Minibinder mutations at the surface of a winged helix-turn-helix regulator

The target is a bacterial winged helix-turn-helix transcriptional regulator.

Target sequence: MKNLQTNSPDTNSLDYPVQIFKALGDENRLRILSLLRHGELCVCDIMDVLKLPQSTASRHLAYLRNAGWVNSRRGGKWMYYRLRIEPQNEAIRSCVVSYLSSLPPLQEDHLALETHLAQKNKEACK

Starting binder sequence: GELEDLKPDVDMLEMNIDDLEKDLENVKKGKVKLEDLDDPEERIEIIEELIEKVRRQIRESGLKSEEFEKLKKRAKELFKKFEKLKEEYEKLNQ

This is the structural model for those sequences.
Amino acid sequence: MKNLQTNSPDTNSLDYPVQIFKALGDENRLRILSLLRHGELCVCDIMDVLKLPQSTASRHLAYLRNAGWVNSRRGGKWMYYRLRIEPQNEAIRSCVVSYLSSLPPLQEDHLALETHLAQKNKEACK
Amino acid sequence: GELEDLKPDVDMLEMNIDDLEKDLENVKKGKVKLEDLDDPEERIEIIEELIEKVRRQIRESGLKSEEFEKLKKRAKELFKKFEKLKEEYEKLNQ
């Protein structure tokens, strides 16, 4: 019965771990993954913080979803993304996220995100 | 569940197809050069992979709900739209 895990890869194949690792071979995808470690973000937040055009951000996010790194949902006209949490990728996800959080350029991205979100909160308070 | 995976994949497919359509229209209008698009070949490959995933989900689904049938219809329209965009890209890229 296949339905014990909705998105589980075939554990008798190396295709899934290969795609998981291939997704890490791009600077923009590492930056996106690092931003997502603290929760769900709109594609617009990712674009603004990383200074990426929409088509570039969308391409990398699609790559990450196809590889099994992120989940997506639509909220109105915007797409939202979060790290995919599955038992089979927990070890890889935890290790990668922990490593990325220690890297100065990605810490700078995190600070930029904090500033970005603080500005959105000020706009909402008006 | 099977429906929980299908809807997000169809939504993602739609967004990427719509982004490609917008970029190709801007190329046709002369607002951007085809060479200035960010890796359109990879974008097409990603869309093809997502289409294959959605087709498999639809084929393997045991669902018969009205929501599933709406998603299936929506997905098939996106497949048609993508095929037209792929042909347009190939003409522009020759």

Every structure here is a computed model of the complex, and every binding outcome is a prediction drawn from such models, not a measurement.

The first design carries D11E+D19Y, and scoring suggests far poorer predicted binding than for the starting binder, which remains the incumbent. On binder helix 1, D11 forms a salt bridge with target R74 and rests against M79, while D19 hydrogen bonds to target Q54 and S58. The mutant cannot be placed reliably. Larger side chains may fit these polar sites badly, but the two effects cannot be separated.

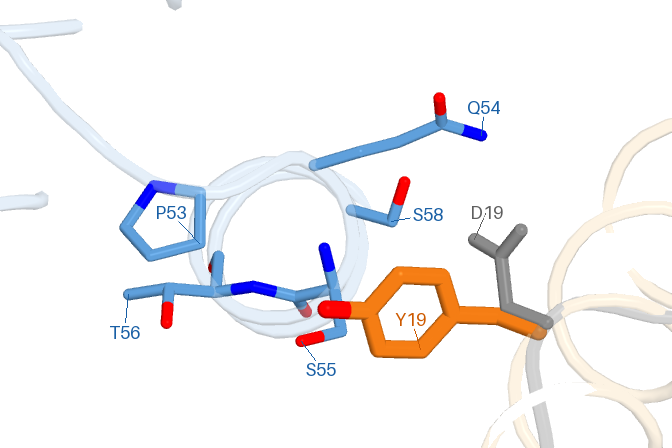
D19Y, laid onto the earlier pose, is shown near target Q54, S55 and S58, with the old side chain gray, the new one orange and target residues blue. Throughout, dashed lines are the polar contacts of just the one model drawn; the text counts only contacts that most of the models share.

If I46T is introduced, the predicted verdict for binding is impairment. I46, on binder helix 2, lies against target R59, A62 and Y63, and with threonine the docking becomes uncertain. Threonine keeps the branched shape but is smaller and carries a hydroxyl, which probably suits this nonpolar contact poorly.

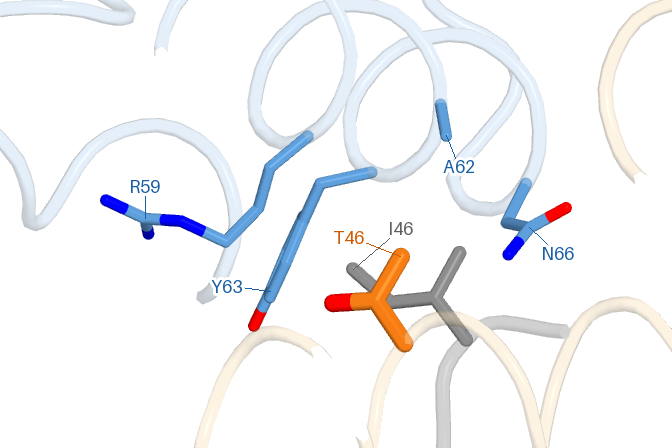
I46T is shown with target R59, A62, Y63 and N66.

With N16D, the binder is expected to hold the target less avidly. N16 on binder helix 1 only grazes target S58, R59 and A62, yet the aspartate version finds no dependable pose. The size hardly changes, so the added charge or the loss of the amide's hydrogen bond donor may be responsible.

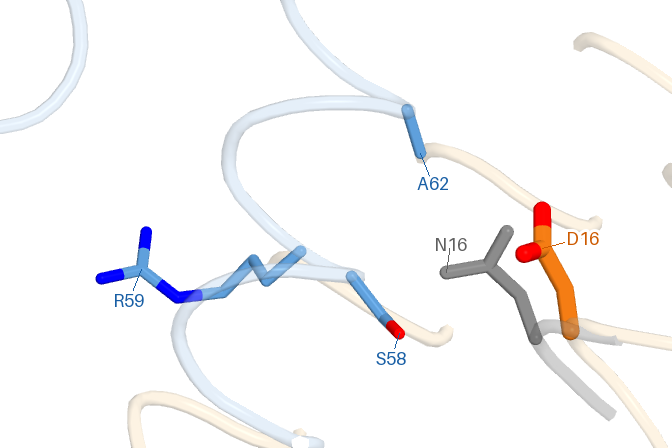
N16D appears beside target S58, R59 and A62.

Modeling E49M suggests better binding, and this design becomes the incumbent. Glutamate and methionine alike only brush target N66 from helix 2, so the local contact explains little. Elsewhere, binder R43 gains hydrogen bonds to the backbone and side chain of target S55, though it also nears the like charge of R59. The benefit may be indirect.

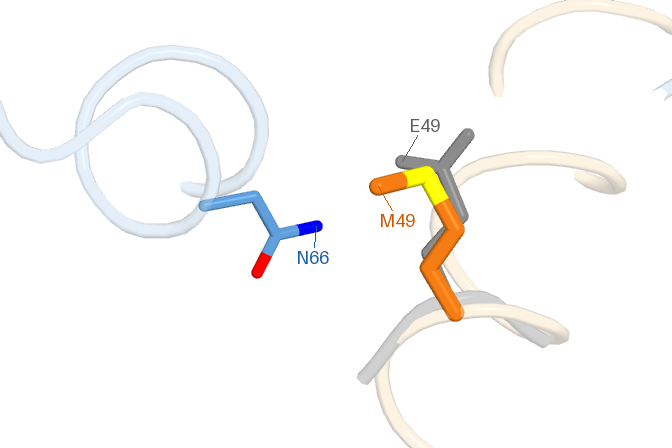
E49M is drawn next to target N66.

If L50T+K53H is introduced, the computed verdict is severe impairment. In the incumbent, binder L50 leans on target N66, and binder K53 sits near the positive target R65. Histidine should ease that repulsion, but no reliable complex emerges. Losing leucine's nonpolar bulk could outweigh any relief, although either mutation may be at fault.

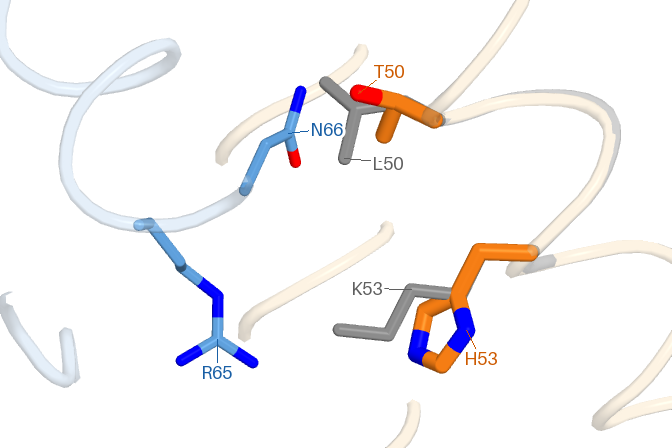
L50T+K53H is laid onto the earlier pose beside target R65 and N66.

With E14W, the binder is predicted to bind far less avidly. Binder E14 pairs with target R74 in the starting design but has no lasting contact in the incumbent, and the mutant's placement is uncertain. The contacts do not explain so large a loss, though an acid may suit this basic neighborhood better than a bulky ring.

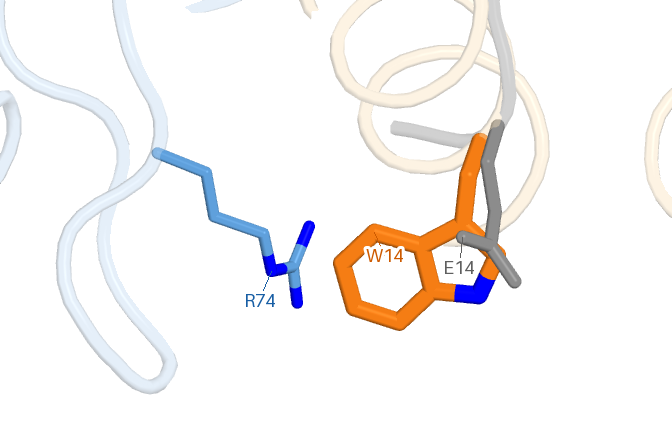
E14W is shown alongside target R74.

Scoring D39Y+E45R suggests poorer binding in the model. D39, in the binder loop before helix 2, just reaches target R59, while binder E45 has no consistent partner. The mutant settles into no clear pose. Both mutations make the binder less negative, which plausibly works against it on an arginine-rich surface.

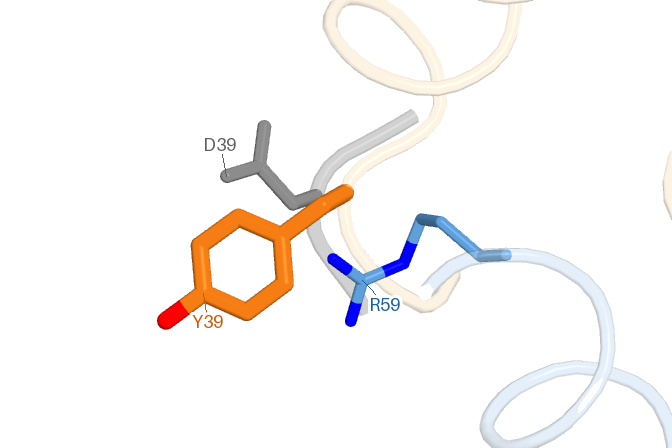
D39Y is drawn with target R59.

If P8D+D9K is introduced, binding is expected to suffer greatly. Binder P8 skims target R65 and S72, and binder D9 forms a salt bridge with that same arginine. No trustworthy pose remains. Lysine would turn an attraction into a repulsion, a likely cost, but the new aspartate may also contribute.

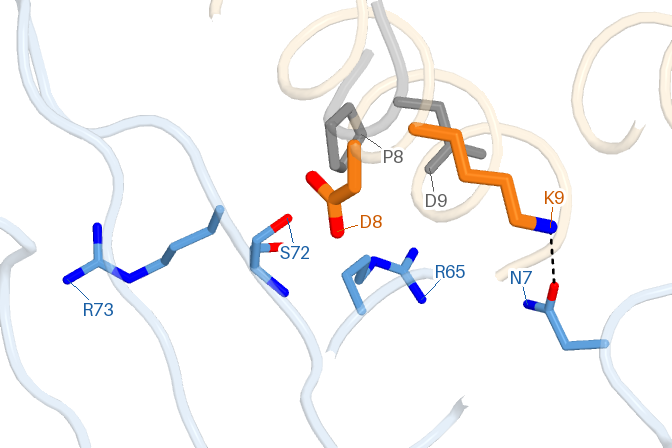
P8D+D9K appears with target N7, R65, S72 and R73.

With P8I, the modeled binder may well bind far more avidly, and the mutation joins E49M in the incumbent. Where proline makes only glancing contact, isoleucine packs against target R65, S72 and M79. The added nonpolar contact probably drives the gain, and removing proline may also steady helix 1. The improvement comes even though binder R43 loses its hydrogen bond to the side chain of target S55.

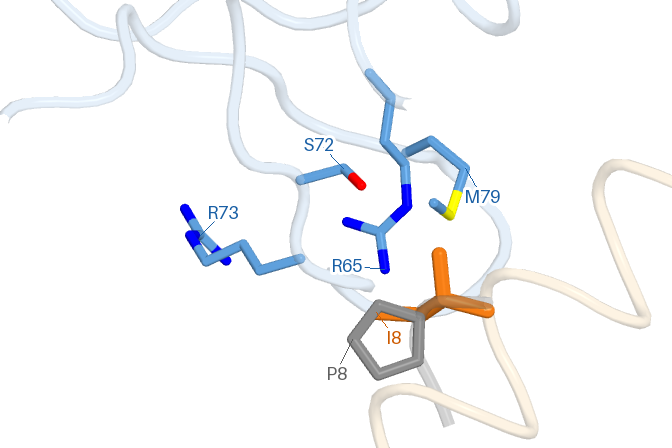
P8I is shown among target R65, S72, R73 and M79.

Scoring M15E+N16Q suggests better predicted binding, and both mutations are carried forward. Binder position 15 rests on target S58 before and after. Binder Q16, a methylene longer than asparagine, now hydrogen bonds to the backbone and side chain of target S58 and lies against R59 and A62. That reach is a plausible source of the gain, although Q16 is not tested alone. Meanwhile, binder M12 loses contact with target Y81, and the backbone of binder D38 loses its hydrogen bond to target R59.

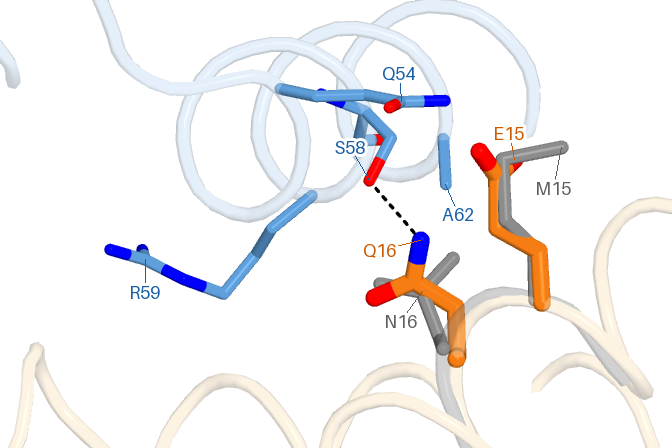
M15E+N16Q is drawn with target Q54, S58, R59 and A62.

If D19N+R43F is introduced, the predicted verdict is impairment. Binder N19 still touches target S55 but lacks aspartate's hydrogen bond to S58. Binder F43 still meets target R59, but its ring cannot donate a hydrogen bond to the S55 backbone. Some contacts form elsewhere, yet binder Q16, D38 and E42 lose polar links to the target's S58 backbone, T56 and R59, respectively. These interactions seem to depend on one another.

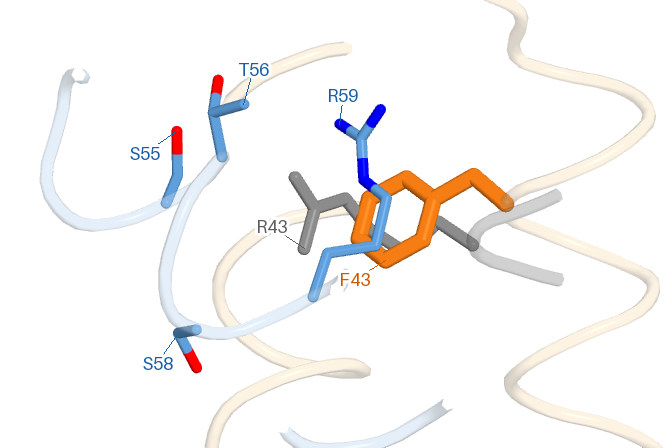
R43F appears beside target S55, T56, S58 and R59.

With I46K, the binder is expected to bind far less avidly. In the incumbent, I46 sits against target Y63, whereas lysine finds no stable partner and the binder adopts a different pose. As with threonine, polarity seems unwelcome here, and burying a full charge would be especially costly.

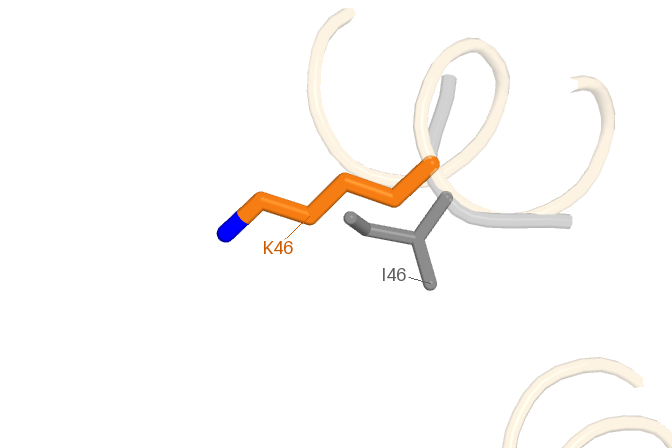
I46K is shown with the old binder laid onto the new pose and no target residue near enough to draw.

Modeling R56T suggests essentially unchanged binding, so the incumbent stays. Neither arginine nor threonine at this helix 2 position engages the target persistently, which may be why size and charge can change with so little effect.

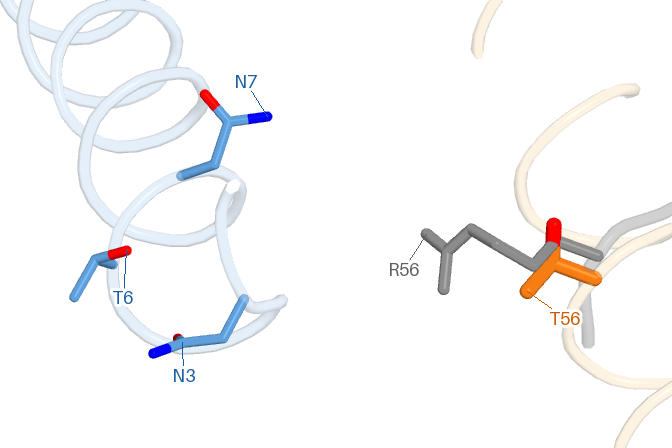
Binder R56T is drawn with target N3, T6 and N7.

If I8W is introduced, the computed verdict is a large impairment. Tryptophan keeps contact with target M79 but trades R65 and S72 for R74, and the binder shifts. Binder D11 loses its salt bridge to target R74, binder M12 leaves target R65, and binder Q16 releases the target S58 backbone. The ring is apparently too large for the site isoleucine occupies, with consequences along helix 1.

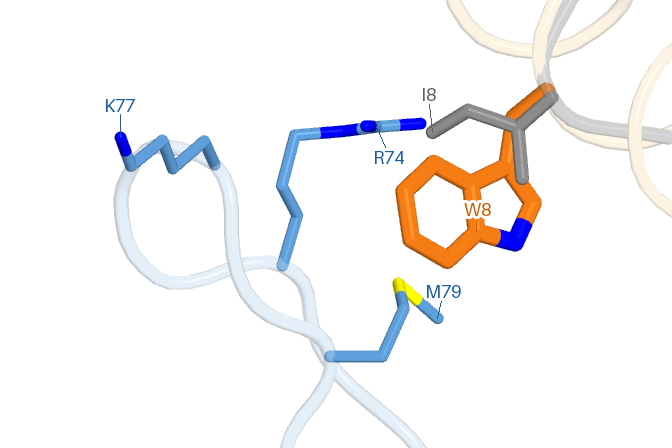
I8W appears near target R74, K77 and M79, with the old binder laid onto the new pose.

With K53R, the binder is predicted to bind much as before, and the mutation is not kept. Either side chain places a positive charge near target R65, so any repulsion presumably persists.

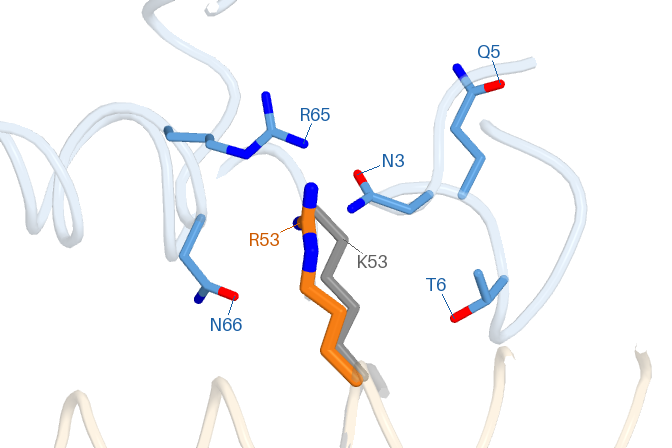
K53R is shown with target N3, Q5, T6, R65 and N66.

Scoring R43E suggests far poorer predicted binding. Reversing the charge beside target R59 looks attractive, but glutamate only packs there, forming no salt bridge and giving up the hydrogen bond to the target S55 backbone. Binder Q16 also loses its hydrogen bonds to target S58, although binder E15 gains a bond there. Together with the phenylalanine design, this implies that arginine's reach as a donor outweighs its like-charge penalty.

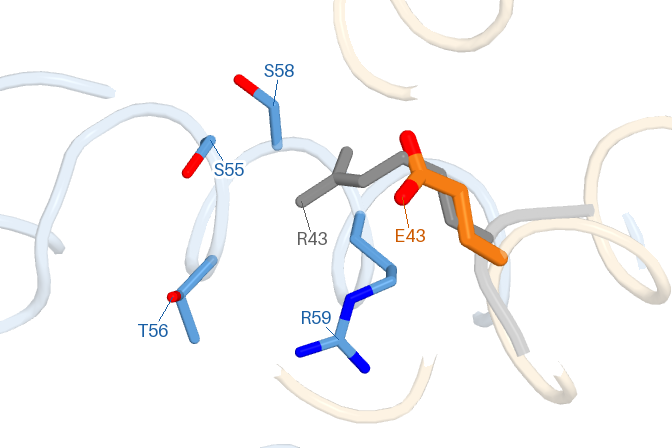
R43E is drawn beside target S55, T56, S58 and R59.

If L50A is introduced, the expected verdict is severe impairment. Leucine at this stage only brushes target N66, as does alanine, so that contact does not explain the loss. Binder M49 gains contact with target A67, while binder Q16 and D38 lose their hydrogen bonds to target S58 and T56, respectively. Leucine's bulk may help seat the binder's helices, which would also fit the earlier design containing L50T.

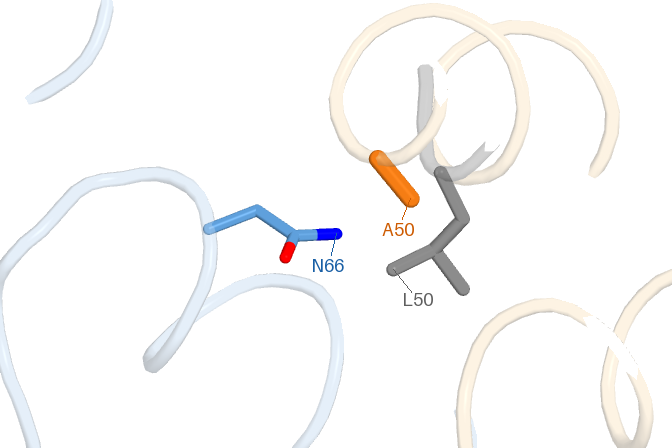
L50A appears next to target N66.

With I46V+R56L, the modeled binder may well bind more avidly, and the pair enters the incumbent. Binder V46 touches both A62 and Y63 of the target, where isoleucine in the previous incumbent meets only Y63. Valine resembles threonine in shape but lacks the hydroxyl, consistent with a preference for a compact nonpolar group. Binder L56 makes no lasting target contact, but it could affect the helix itself, so the credit belongs to the pair.

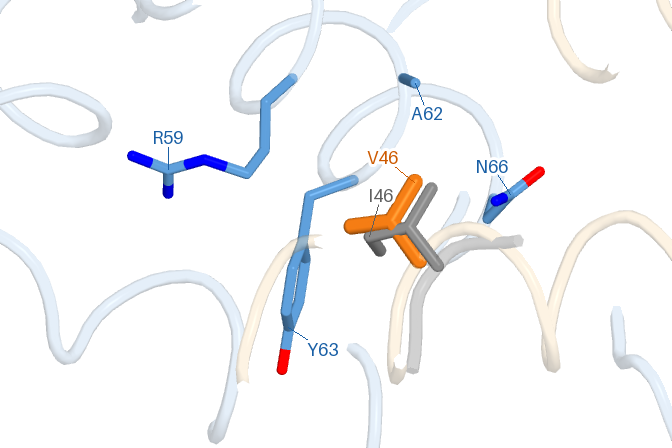
I46V is shown with target R59, A62, Y63 and N66.

Modeling D9E+D38L suggests far poorer binding, and the incumbent stands. Binder E9 preserves the salt bridge with target R65. In the binder loop, however, leucine replaces D38's hydrogen bond to target T56 and salt bridge to R59 with only faint contact. That loss is the likelier cause, though neither mutation is isolated.

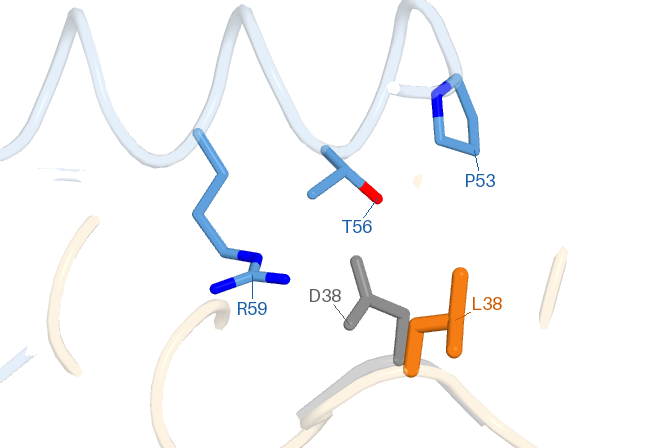
D38L is drawn with target P53, T56 and R59.

The best design overall is P8I+M15E+N16Q+I46V+E49M+R56L, which has a confidently modeled interface and is predicted to bind far better than the starting binder.

Final binder sequence: GELEDLKIDVDMLEEQIDDLEKDLENVKKGKVKLEDLDDPEERIEVIEMLIEKVRLQIRESGLKSEEFEKLKKRAKELFKKFEKLKEEYEKLNQ

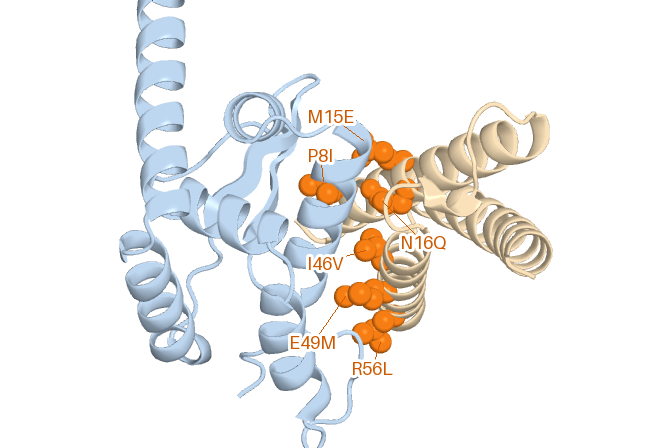
The whole final complex is shown with the target pale blue, the binder pale orange and the side chains that differ from the start as orange spheres.

The predictions favor a binder that combines moderately sized nonpolar side chains with acids facing the target's basic residues. On helix 1, that means isoleucine at position 8 against target S72 and M79, the clearest single gain, and methionine at 12 against target A62 and R65. Binder D9 and D11 pair with target R65 and R74, glutamine at 16 hydrogen bonds to target S58, and binder D19 rests on target S55.

In the loop and helix 2, the favored arrangement has aspartate at 38 for target T56 and R59, glutamate at 42 for target R29 and R59, and glutamate at 45 for target K22. Arginine at 43 reaches the target S55 backbone. A compact hydrophobic residue at 46 covers target A62 and Y63, while methionine at 49 and leucine at 50 lie against target N66. Binder position 56 appears tolerant, and 53 accepts either lysine or arginine.

The predictions argue against tryptophan at binder positions 8 or 14, aspartate at 16, a polar or charged residue at 46, and a small one at 50. Removing the acids at 9, 19 or 38 also looks risky, though that evidence comes only from paired mutations. Charge matching alone is a poor guide, since the models prefer arginine to glutamate at binder position 43 even beside target R59.